Nanobody variants against a SnoaL-like domain-containing protein

The nanobody covers a mostly helical surface of its target, a SnoaL-like domain-containing protein, along with nearby loop and strand residues. Alanines, a proline and larger nonpolar side chains lie there among acidic and polar groups.

Target sequence: MNENDLHAQREATAIQYFRLVDAADPALLELFADDAQMFFPKFGTAKGLAQIGAFAQGFARGIADIEHDIAHFNVLTSGDYVVVEGSVKGETTSGVEFPDGTSSFGLFCNVFEFQGEKIKRLHIYEDPDFAGTHTDGASWGQSVRDSM

Starting nanobody: QVQLQESGGGLVQPGGSLRLSCAASGFTFSDDNMYWVRQAPEKGLEWVSTISSDDSEIYYKDSVKGRFTVSRDNAKNTLYLQMNSLKPEDAAQYYCAKYDKRTRFPSFLLLNLDYRGQGTQVTVSS

Predicted structure:
Amino acid sequence: MNENDLHAQREATAIQYFRLVDAADPALLELFADDAQMFFPKFGTAKGLAQIGAFAQGFARGIADIEHDIAHFNVLTSGDYVVVEGSVKGETTSGVEFPDGTSSFGLFCNVFEFQGEKIKRLHIYEDPDFAGTHTDGASWGQSVRDSM
Amino acid sequence: QVQLQESGGGLVQPGGSLRLSCAASGFTFSDDNMYWVRQAPEKGLEWVSTISSDDSEIYYKDSVKGRFTVSRDNAKNTLYLQMNSLKPEDAAQYYCAKYDKRTRFPSFLLLNLDYRGQGTQVTVSS
Repeated sequence: MNENDLHAQREATAIQYFRLVDAADPALLELFADDAQMFFPKFGTAKGLAQIGAFAQGFARGIADIEHDIAHFNVLTSGDYVVVEGSVKGETTSGVEFPDGTSSFGLFCNVFEFQGEKIKRLHIYEDPDFAGTHTDGASWGQSVRDSM
Repeated sequence: QVQLQESGGGLVQPGGSLRLSCAASGFTFSDDNMYWVRQAPEKGLEWVSTISSDDSEIYYKDSVKGRFTVSRDNAKNTLYLQMNSLKPEDAAQYYCAKYDKRTRFPSFLLLNLDYRGQGTQVTVSS
């Protein structure tokens, strides 16, 4: 596979990750190398497929519906990396729609590092407070806004 | 009251074929994604294939792509797995499975499936 084909395949894999997350499908784990790592804020790092699967399962427990806006992703590819910026919306199992647009905004940045065609390392930079209910941080943002 | 019953397993030689069936009852089969999973001796459950309720999304574990074909007949409430070019590593107890979509919690580890049948044994011997 030449370098351009590999980059195209890696971009497709990064996009497929979001489709499989939205579907909550076990095929998600096939995208990862056996010894892959995944980071998410407030959780830390999951190492290997068993921990990545456990994280995905725990992550999905509070979400009734999730949909990434794939059509409007910003996808950047360089070397072994694909970076995806975008937005997500959905609904919690308690019926709260997210984002709320005032304390949660649904924006994320994922950094995929590939080994061949498999994800070797994924860093997810996304606020875990999808519904905007973590009030201990909300006053900081309002304080900054008030000082502007 | 959800019941899933697998059949069609057996003994085959390497390179052989089998067609597994899963008869479903006790739920609206046509509304649910269905899954094939397998368990070899001394190993955990392993996801094999997914087919969505309307056949529009079909996924396979990498090691079976091109050899296995999942399908469903919603009029007969039946899920199928056509297994071709069987290898010794495919020998396992095969289960069809579903989960309650209200939990929105499929098992990425396959340890948390809501429902599965008793399974059917596939043996591949030289």

All structures here are computed, and the effect of each mutation is inferred from them rather than measured. Numbering runs sequentially along each chain, not by an antibody scheme, and mutations are always in the binder. Each step modifies the current lead, the best design so far, beginning with the starting nanobody.

1. Is the F108→S variant a poorer binder than the current lead? Prediction: Yes, far poorer. F108, in CDR3, rests against target P26, whereas the serine variant cannot be placed reliably on the target. Aromatic rings pair well with proline, and a small polar side chain probably leaves that surface uncovered.

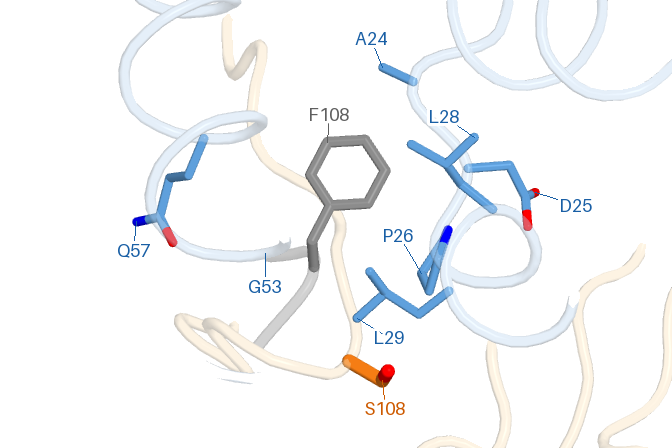
F108→S overlaid on the earlier pose, with the old side chain gray, the new one orange and target residues, including A24, D25 and P26, blue. In every panel, a dashed line is a polar contact in that particular model; a bond that most other predictions lack is treated as absent in the text.

2. Is the effect of Y35→H + Y59→S + L109→Y on affinity positive, negative or null? Prediction: Strongly negative. In the lead, Y35 of CDR1 meets target P26, Y59 of CDR2 covers target L20, D25 and A27, and L109 of CDR3 lies against target A50 and G53. The variant yields no dependable complex, and the blame cannot be divided among the three mutations.

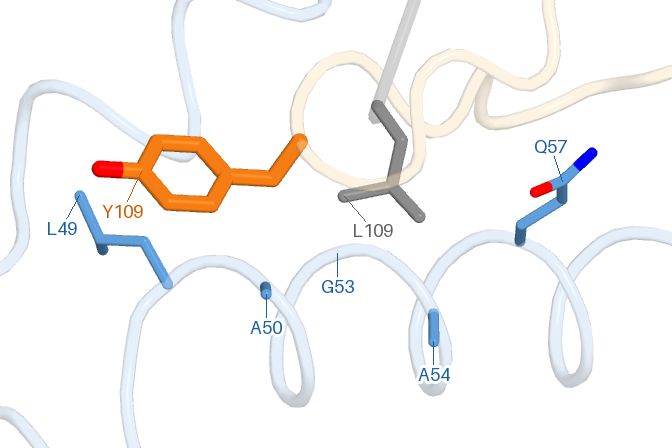
L109→Y beside target A50, G53 and Q57.

3. In choosing designs to keep, should we expect Y35→F + F108→S + L109→H to bind worse than the current lead? Prediction: Yes, much worse. Both aromatics facing target P26 at these positions change, as does the leucine by target G53, and the binding mode becomes uncertain. F108→S alone does similar damage, so little can be learned about the other two.

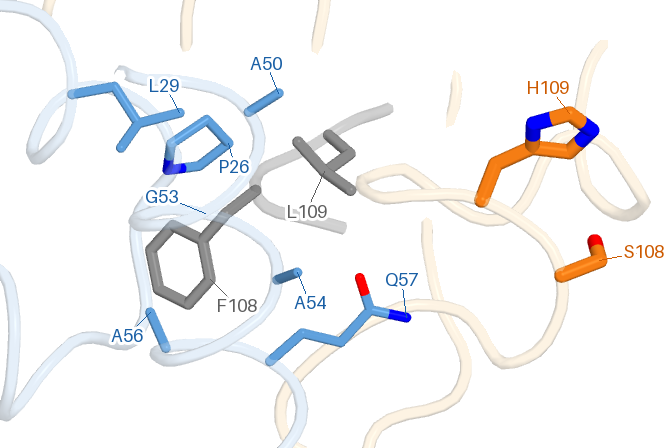
F108→S and L109→H overlaid on the earlier pose, near target P26, A50 and G53.

4. Is the F108→I variant a poorer binder than the current lead? Prediction: No, about equivalent. Isoleucine contacts target A24 in place of P26, while binder Y35, K61 and F105 lose packing against target P26, E30 and Q57, respectively. Comparison with serine suggests that nonpolar bulk matters here, even without a ring. The lead keeps F108.

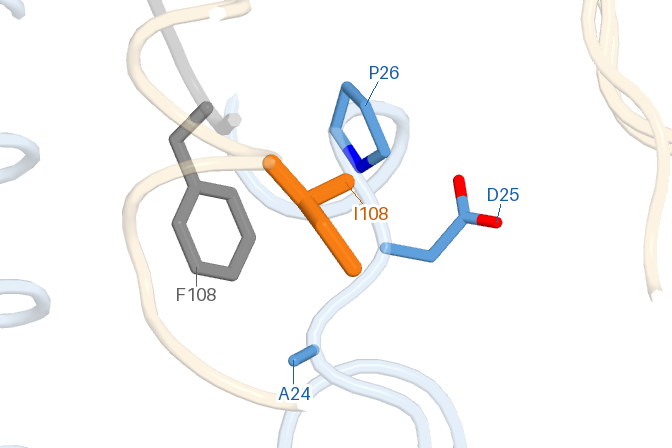
F108→I near target A24, D25 and P26, with the old binder overlaid on the new pose.

5. Is the effect of R104→N + F108→N + L109→F on affinity positive, negative or null? Prediction: Negative, by a wide margin. The original CDR3 residues touch target A64, P26 and the A50 and G53 patch, respectively, and no trustworthy arrangement emerges for their replacements. A polar residue at 108 may hurt as serine does, but this step does not isolate it.

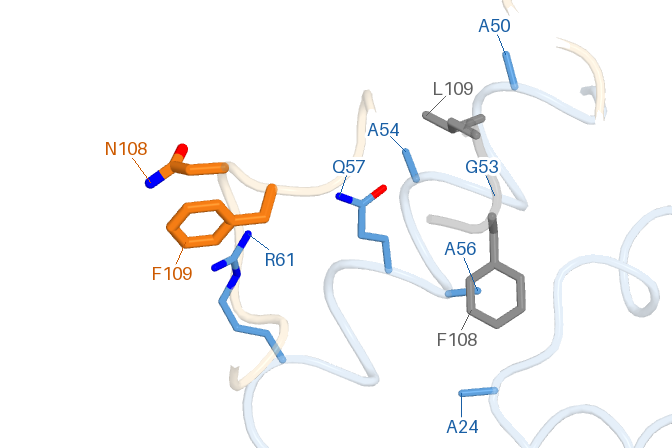
L109→F and F108→N overlaid on the earlier pose, near target A24, G53 and Q57.

6. Should R104→N alone bind worse than the current lead? Prediction: Yes, far worse. R104 lies against target A64 and hydrogen-bonds to its backbone; with asparagine, the nanobody has no clear placement. Asparagine can also donate hydrogen bonds, but probably lacks the necessary reach and packing surface. This mutation could by itself account for step 5.

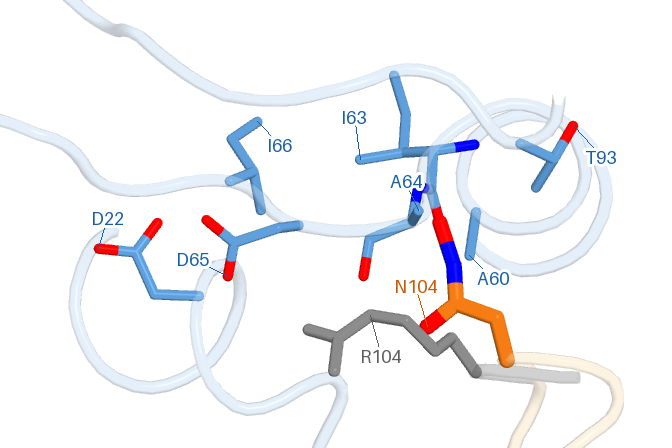
R104→N beside target I63, A64 and D65.

7. Is the R104→Y variant a poorer binder than the current lead? Prediction: No, roughly equivalent. Tyrosine hydrogen-bonds to the backbone of target V21 instead of A64 and nestles among target A24, A60, I63, A64 and I66. Lost packing by binder K61 and F105 may offset those gains. Size appears to matter more than charge at 104, and the lead retains arginine.

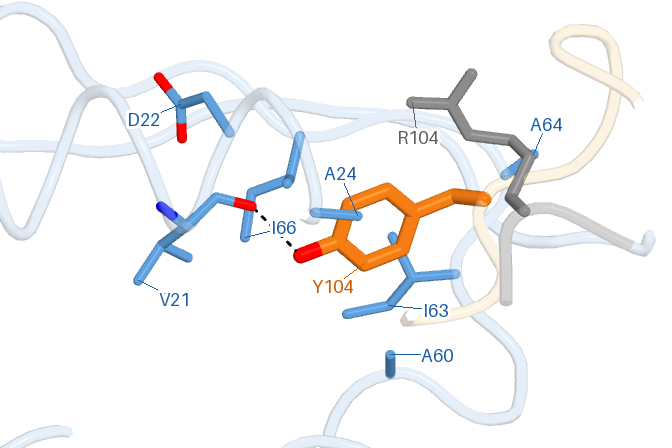
R104→Y among target V21, A24, A60, I63, A64 and I66.

8. Is the effect of F105→S + F108→W + N112→Q on affinity positive, negative or null? Prediction: Strongly negative. In the lead's CDR3, F105 leans on target Q57 and A60, F108 meets target P26, and N112 has no consistent partner. The variant's position is unresolved. Removing the ring at 105 is one plausible cause, though none of these mutations is tested alone.

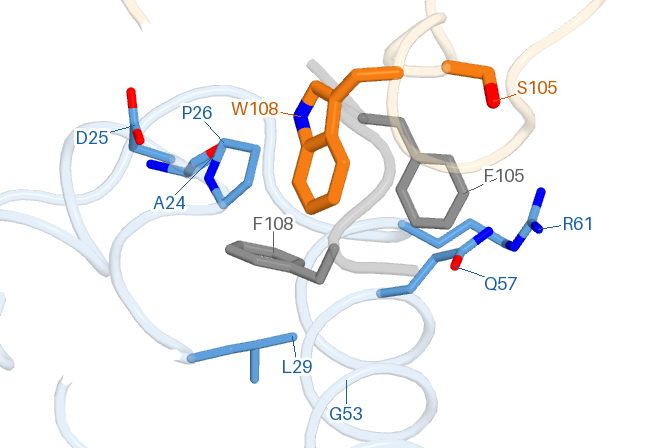
F108→W and F105→S overlaid on the earlier pose, near target P26, Q57 and R61.

9. Should we expect Y59→V to bind worse than the current lead? Prediction: Yes, much worse. The CDR2 tyrosine spreads across target L20, D25 and A27, and no convincing complex forms with valine. A short, branched side chain presumably cannot span this patch, despite being nonpolar.

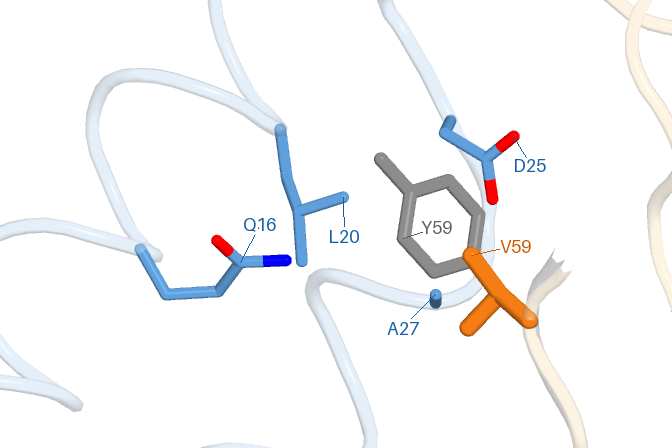
Y59→V overlaid on the earlier pose, near target Q16, L20, D25 and A27.

10. Is the S107→D variant a poorer binder than the current lead? Prediction: No, a far better one. Serine at this CDR3 position only grazes target Q57, and aspartate merely brushes target A24, P26 and Q57, so its own contacts do not explain the gain. Binder F108 acquires a backbone hydrogen bond to target Q57, while binder R104 and F105 lose some packing, suggesting that the loop settles differently. This variant becomes the lead.

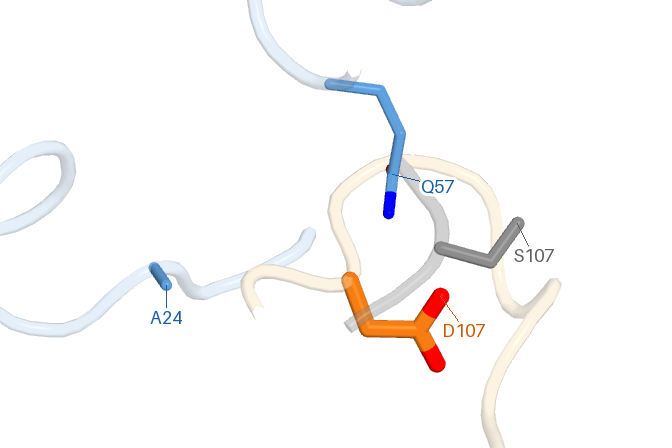
S107→D beside target A24 and Q57.

11. Is the effect of Y35→E on affinity positive, negative or null? Prediction: Sharply negative. Y35 makes only light contact with target D25 and P26 in this lead, yet glutamate leaves the docking uncertain. A carboxylate near target D25 may be repelled, and the lost ring may also have supported the binder's own loops. Y35 stays.

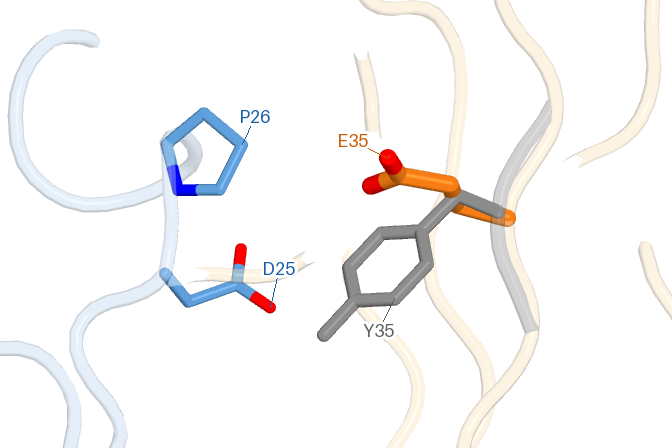
Y35→E overlaid on the earlier pose, near target D25 and P26.

12. As a candidate to keep, should P106→E + D107→S + F108→W bind worse than the current lead? Prediction: No, it should bind better. The pose shifts. Tryptophan keeps phenylalanine's contacts with target A24, D25, L28, A56 and Q57, extends to V21 and A60, and hydrogen-bonds to the target backbone at A24 and D25. E106 retains a backbone hydrogen bond to target Q57 but loses proline's packing against A60, and S107 just skims Q57. Binder Y59 gains a hydrogen bond to target Q16, and binder R104 gains one to the backbone of target D22. The larger ring with its NH donor is a plausible contributor, but the three mutations arrive together, and all pass into the new lead.

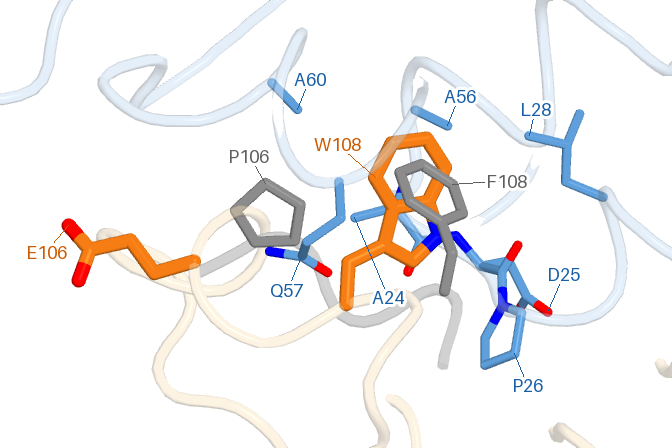
F108→W and P106→E among target A24, D25, L28, A56, Q57 and A60.

13. Is the F105→Y + S107→Y + W108→L variant a poorer binder than the current lead? Prediction: Yes, poorer. F105 now sits among target V21, A24, A60, I63 and I66. Tyrosine there reaches target A64 and bonds to the D22 backbone, but gives up V21, I63 and a backbone hydrogen bond to Q57. Y107 finds no lasting partner, and L108 covers only target A24, D25 and P26, without tryptophan's hydrogen bonds. Any of the three may contribute, and none is kept.

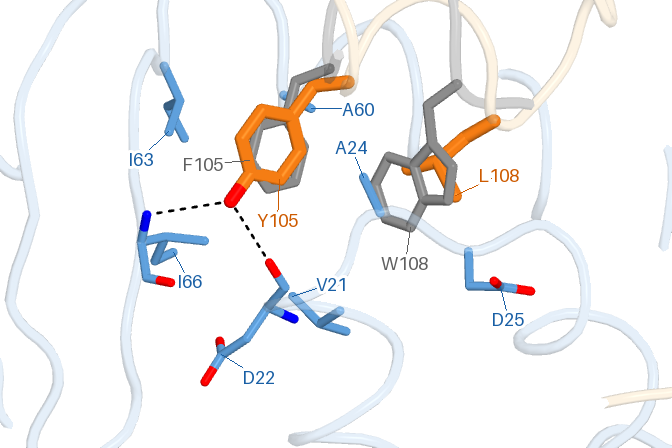
F105→Y and W108→L near target V21, D22, A24, A60 and I66.

14. Is the effect of T50→W on affinity positive, negative or null? Prediction: Strongly negative. T50, in CDR2, sits against target D25 and hydrogen-bonds to it, while the tryptophan variant has no reliable fit. A small hydroxyl group suits this acidic partner, and a bulky ring probably crowds the site.

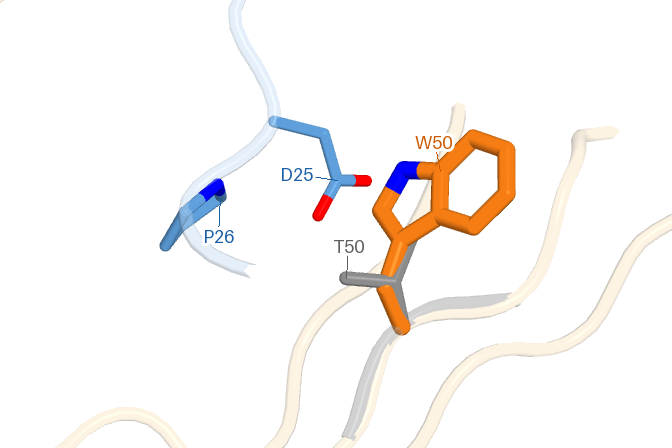
T50→W overlaid on the earlier pose, near target D25 and P26.

15. Should S107→Y alone bind worse than the current lead? Prediction: Yes, worse. Both side chains scarcely reach target Q57, and the differences lie with their neighbours. Binder W108 loses target V21 and A56, and binder L109 loses target P26, although binder F105 adds target D22 and A64. Bulk at 107 seems to disturb how the loop sits, so serine remains.

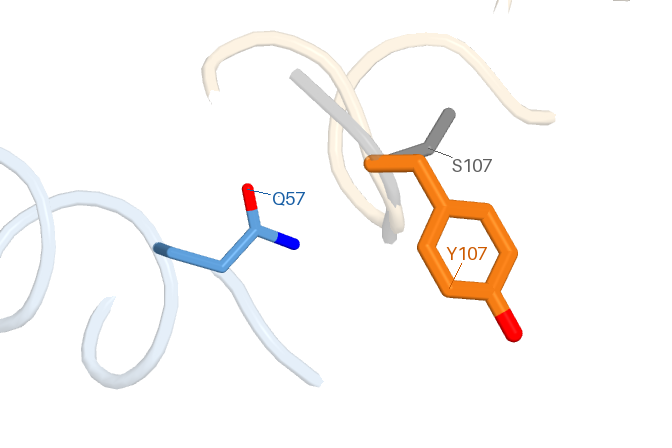
S107→Y beside target Q57.

16. Is the Y59→F + Y99→F + L109→V variant a poorer binder than the current lead? Prediction: Yes, poorer. F59 still covers target L20, D25 and A27 but, lacking the hydroxyl, loses the hydrogen bond to Q16. In CDR3, position 99 loses faint contact with target A24 and P26. L109 spans target P26, L29, G53 and A56, whereas valine meets only Q57. The separate costs are unclear, and the lead is unchanged.

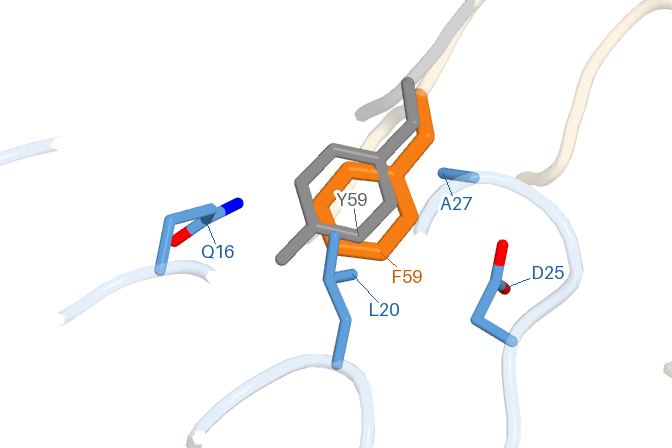
Y59→F beside target Q16, L20, D25 and A27.

17. Is the effect of W108→L on affinity positive, negative or null? Prediction: Negative. Leucine touches target A24 and P26, giving up the broad packing and all the hydrogen bonds of W108. Binder R104 also loses its salt bridge to target D65, and binder F105 its backbone bond to target Q57. This single mutation supports keeping tryptophan, probably because it supplies both a wide nonpolar face and a donor for the target backbone.

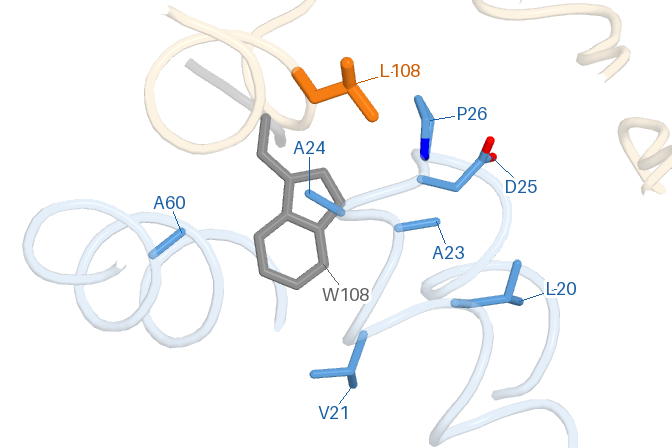
W108→L among target V21, A24, D25, P26 and A60.

18. Should we expect L109→V to bind worse than the current lead? Prediction: Yes, worse. Valine contacts target G53, A56 and Q57 but no longer reaches P26 or L29, and the backbone hydrogen bond to Q57 disappears. Binder F105 and W108 lose contacts as well. Leucine's extra length appears to bridge two helical stretches of the target, and its loss could account for step 16. L109 stays.

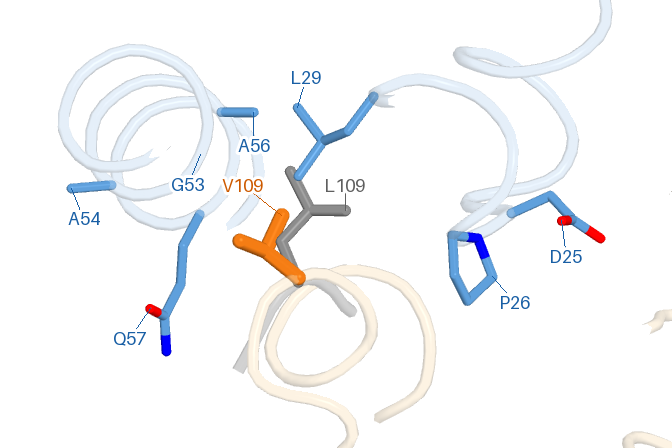
L109→V among target P26, L29, G53, A56 and Q57.

The best design overall is the lead from step 12, which is predicted to bind far better than the starting nanobody. It differs from the start by P106→E + F108→W, since position 107 has returned to serine.

Final nanobody: QVQLQESGGGLVQPGGSLRLSCAASGFTFSDDNMYWVRQAPEKGLEWVSTISSDDSEIYYKDSVKGRFTVSRDNAKNTLYLQMNSLKPEDAAQYYCAKYDKRTRFESWLLLNLDYRGQGTQVTVSS

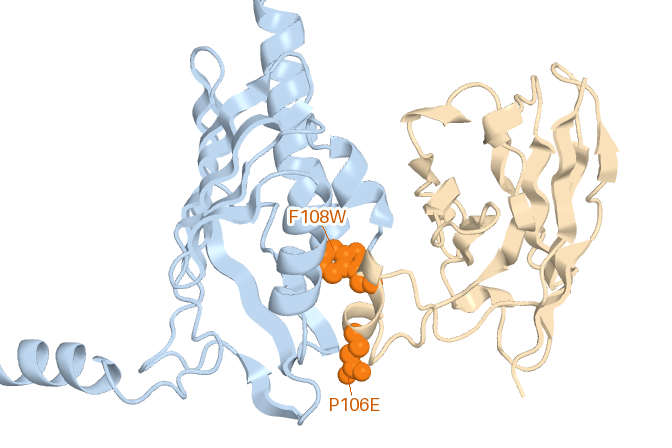
The final complex, with the target pale blue, the binder pale orange and the side chains changed by P106→E + F108→W as orange spheres.

For this target, the predictions favor a CDR3 that lays large nonpolar side chains across the surface. Binder F105 fills the patch around target V21, A60, I63 and I66. Tryptophan at 108 combines broad packing with hydrogen bonds to the backbone of target A24 and D25, and leucine at 109 reaches from target P26 and L29 to G53 and A56. The loop's backbone makes hydrogen bonds with target Q57. Position 104 appears to need a long or large side chain, with arginine and tyrosine about equal in the starting design. Position 107 matters despite little contact: aspartate is favored over serine in the starting loop, and serine over tyrosine in the final one.

Outside CDR3, the predictions favor tyrosine at 35 beside target P26, a small hydrogen-bonding threonine at 50 against target D25, and tyrosine at 59 across target Q16, L20 and A27. The binder's framework adds W47 packing over target P26, A27 and E30, and salt bridges from K61 to target E30 and from D62 to target K118, though no step varies these. The predictions argue against small polar residues at 104 or 108, replacing W108 with leucine, shortening 59 or 109 to valine, adding bulk at 50 or 107, and placing glutamate at 35.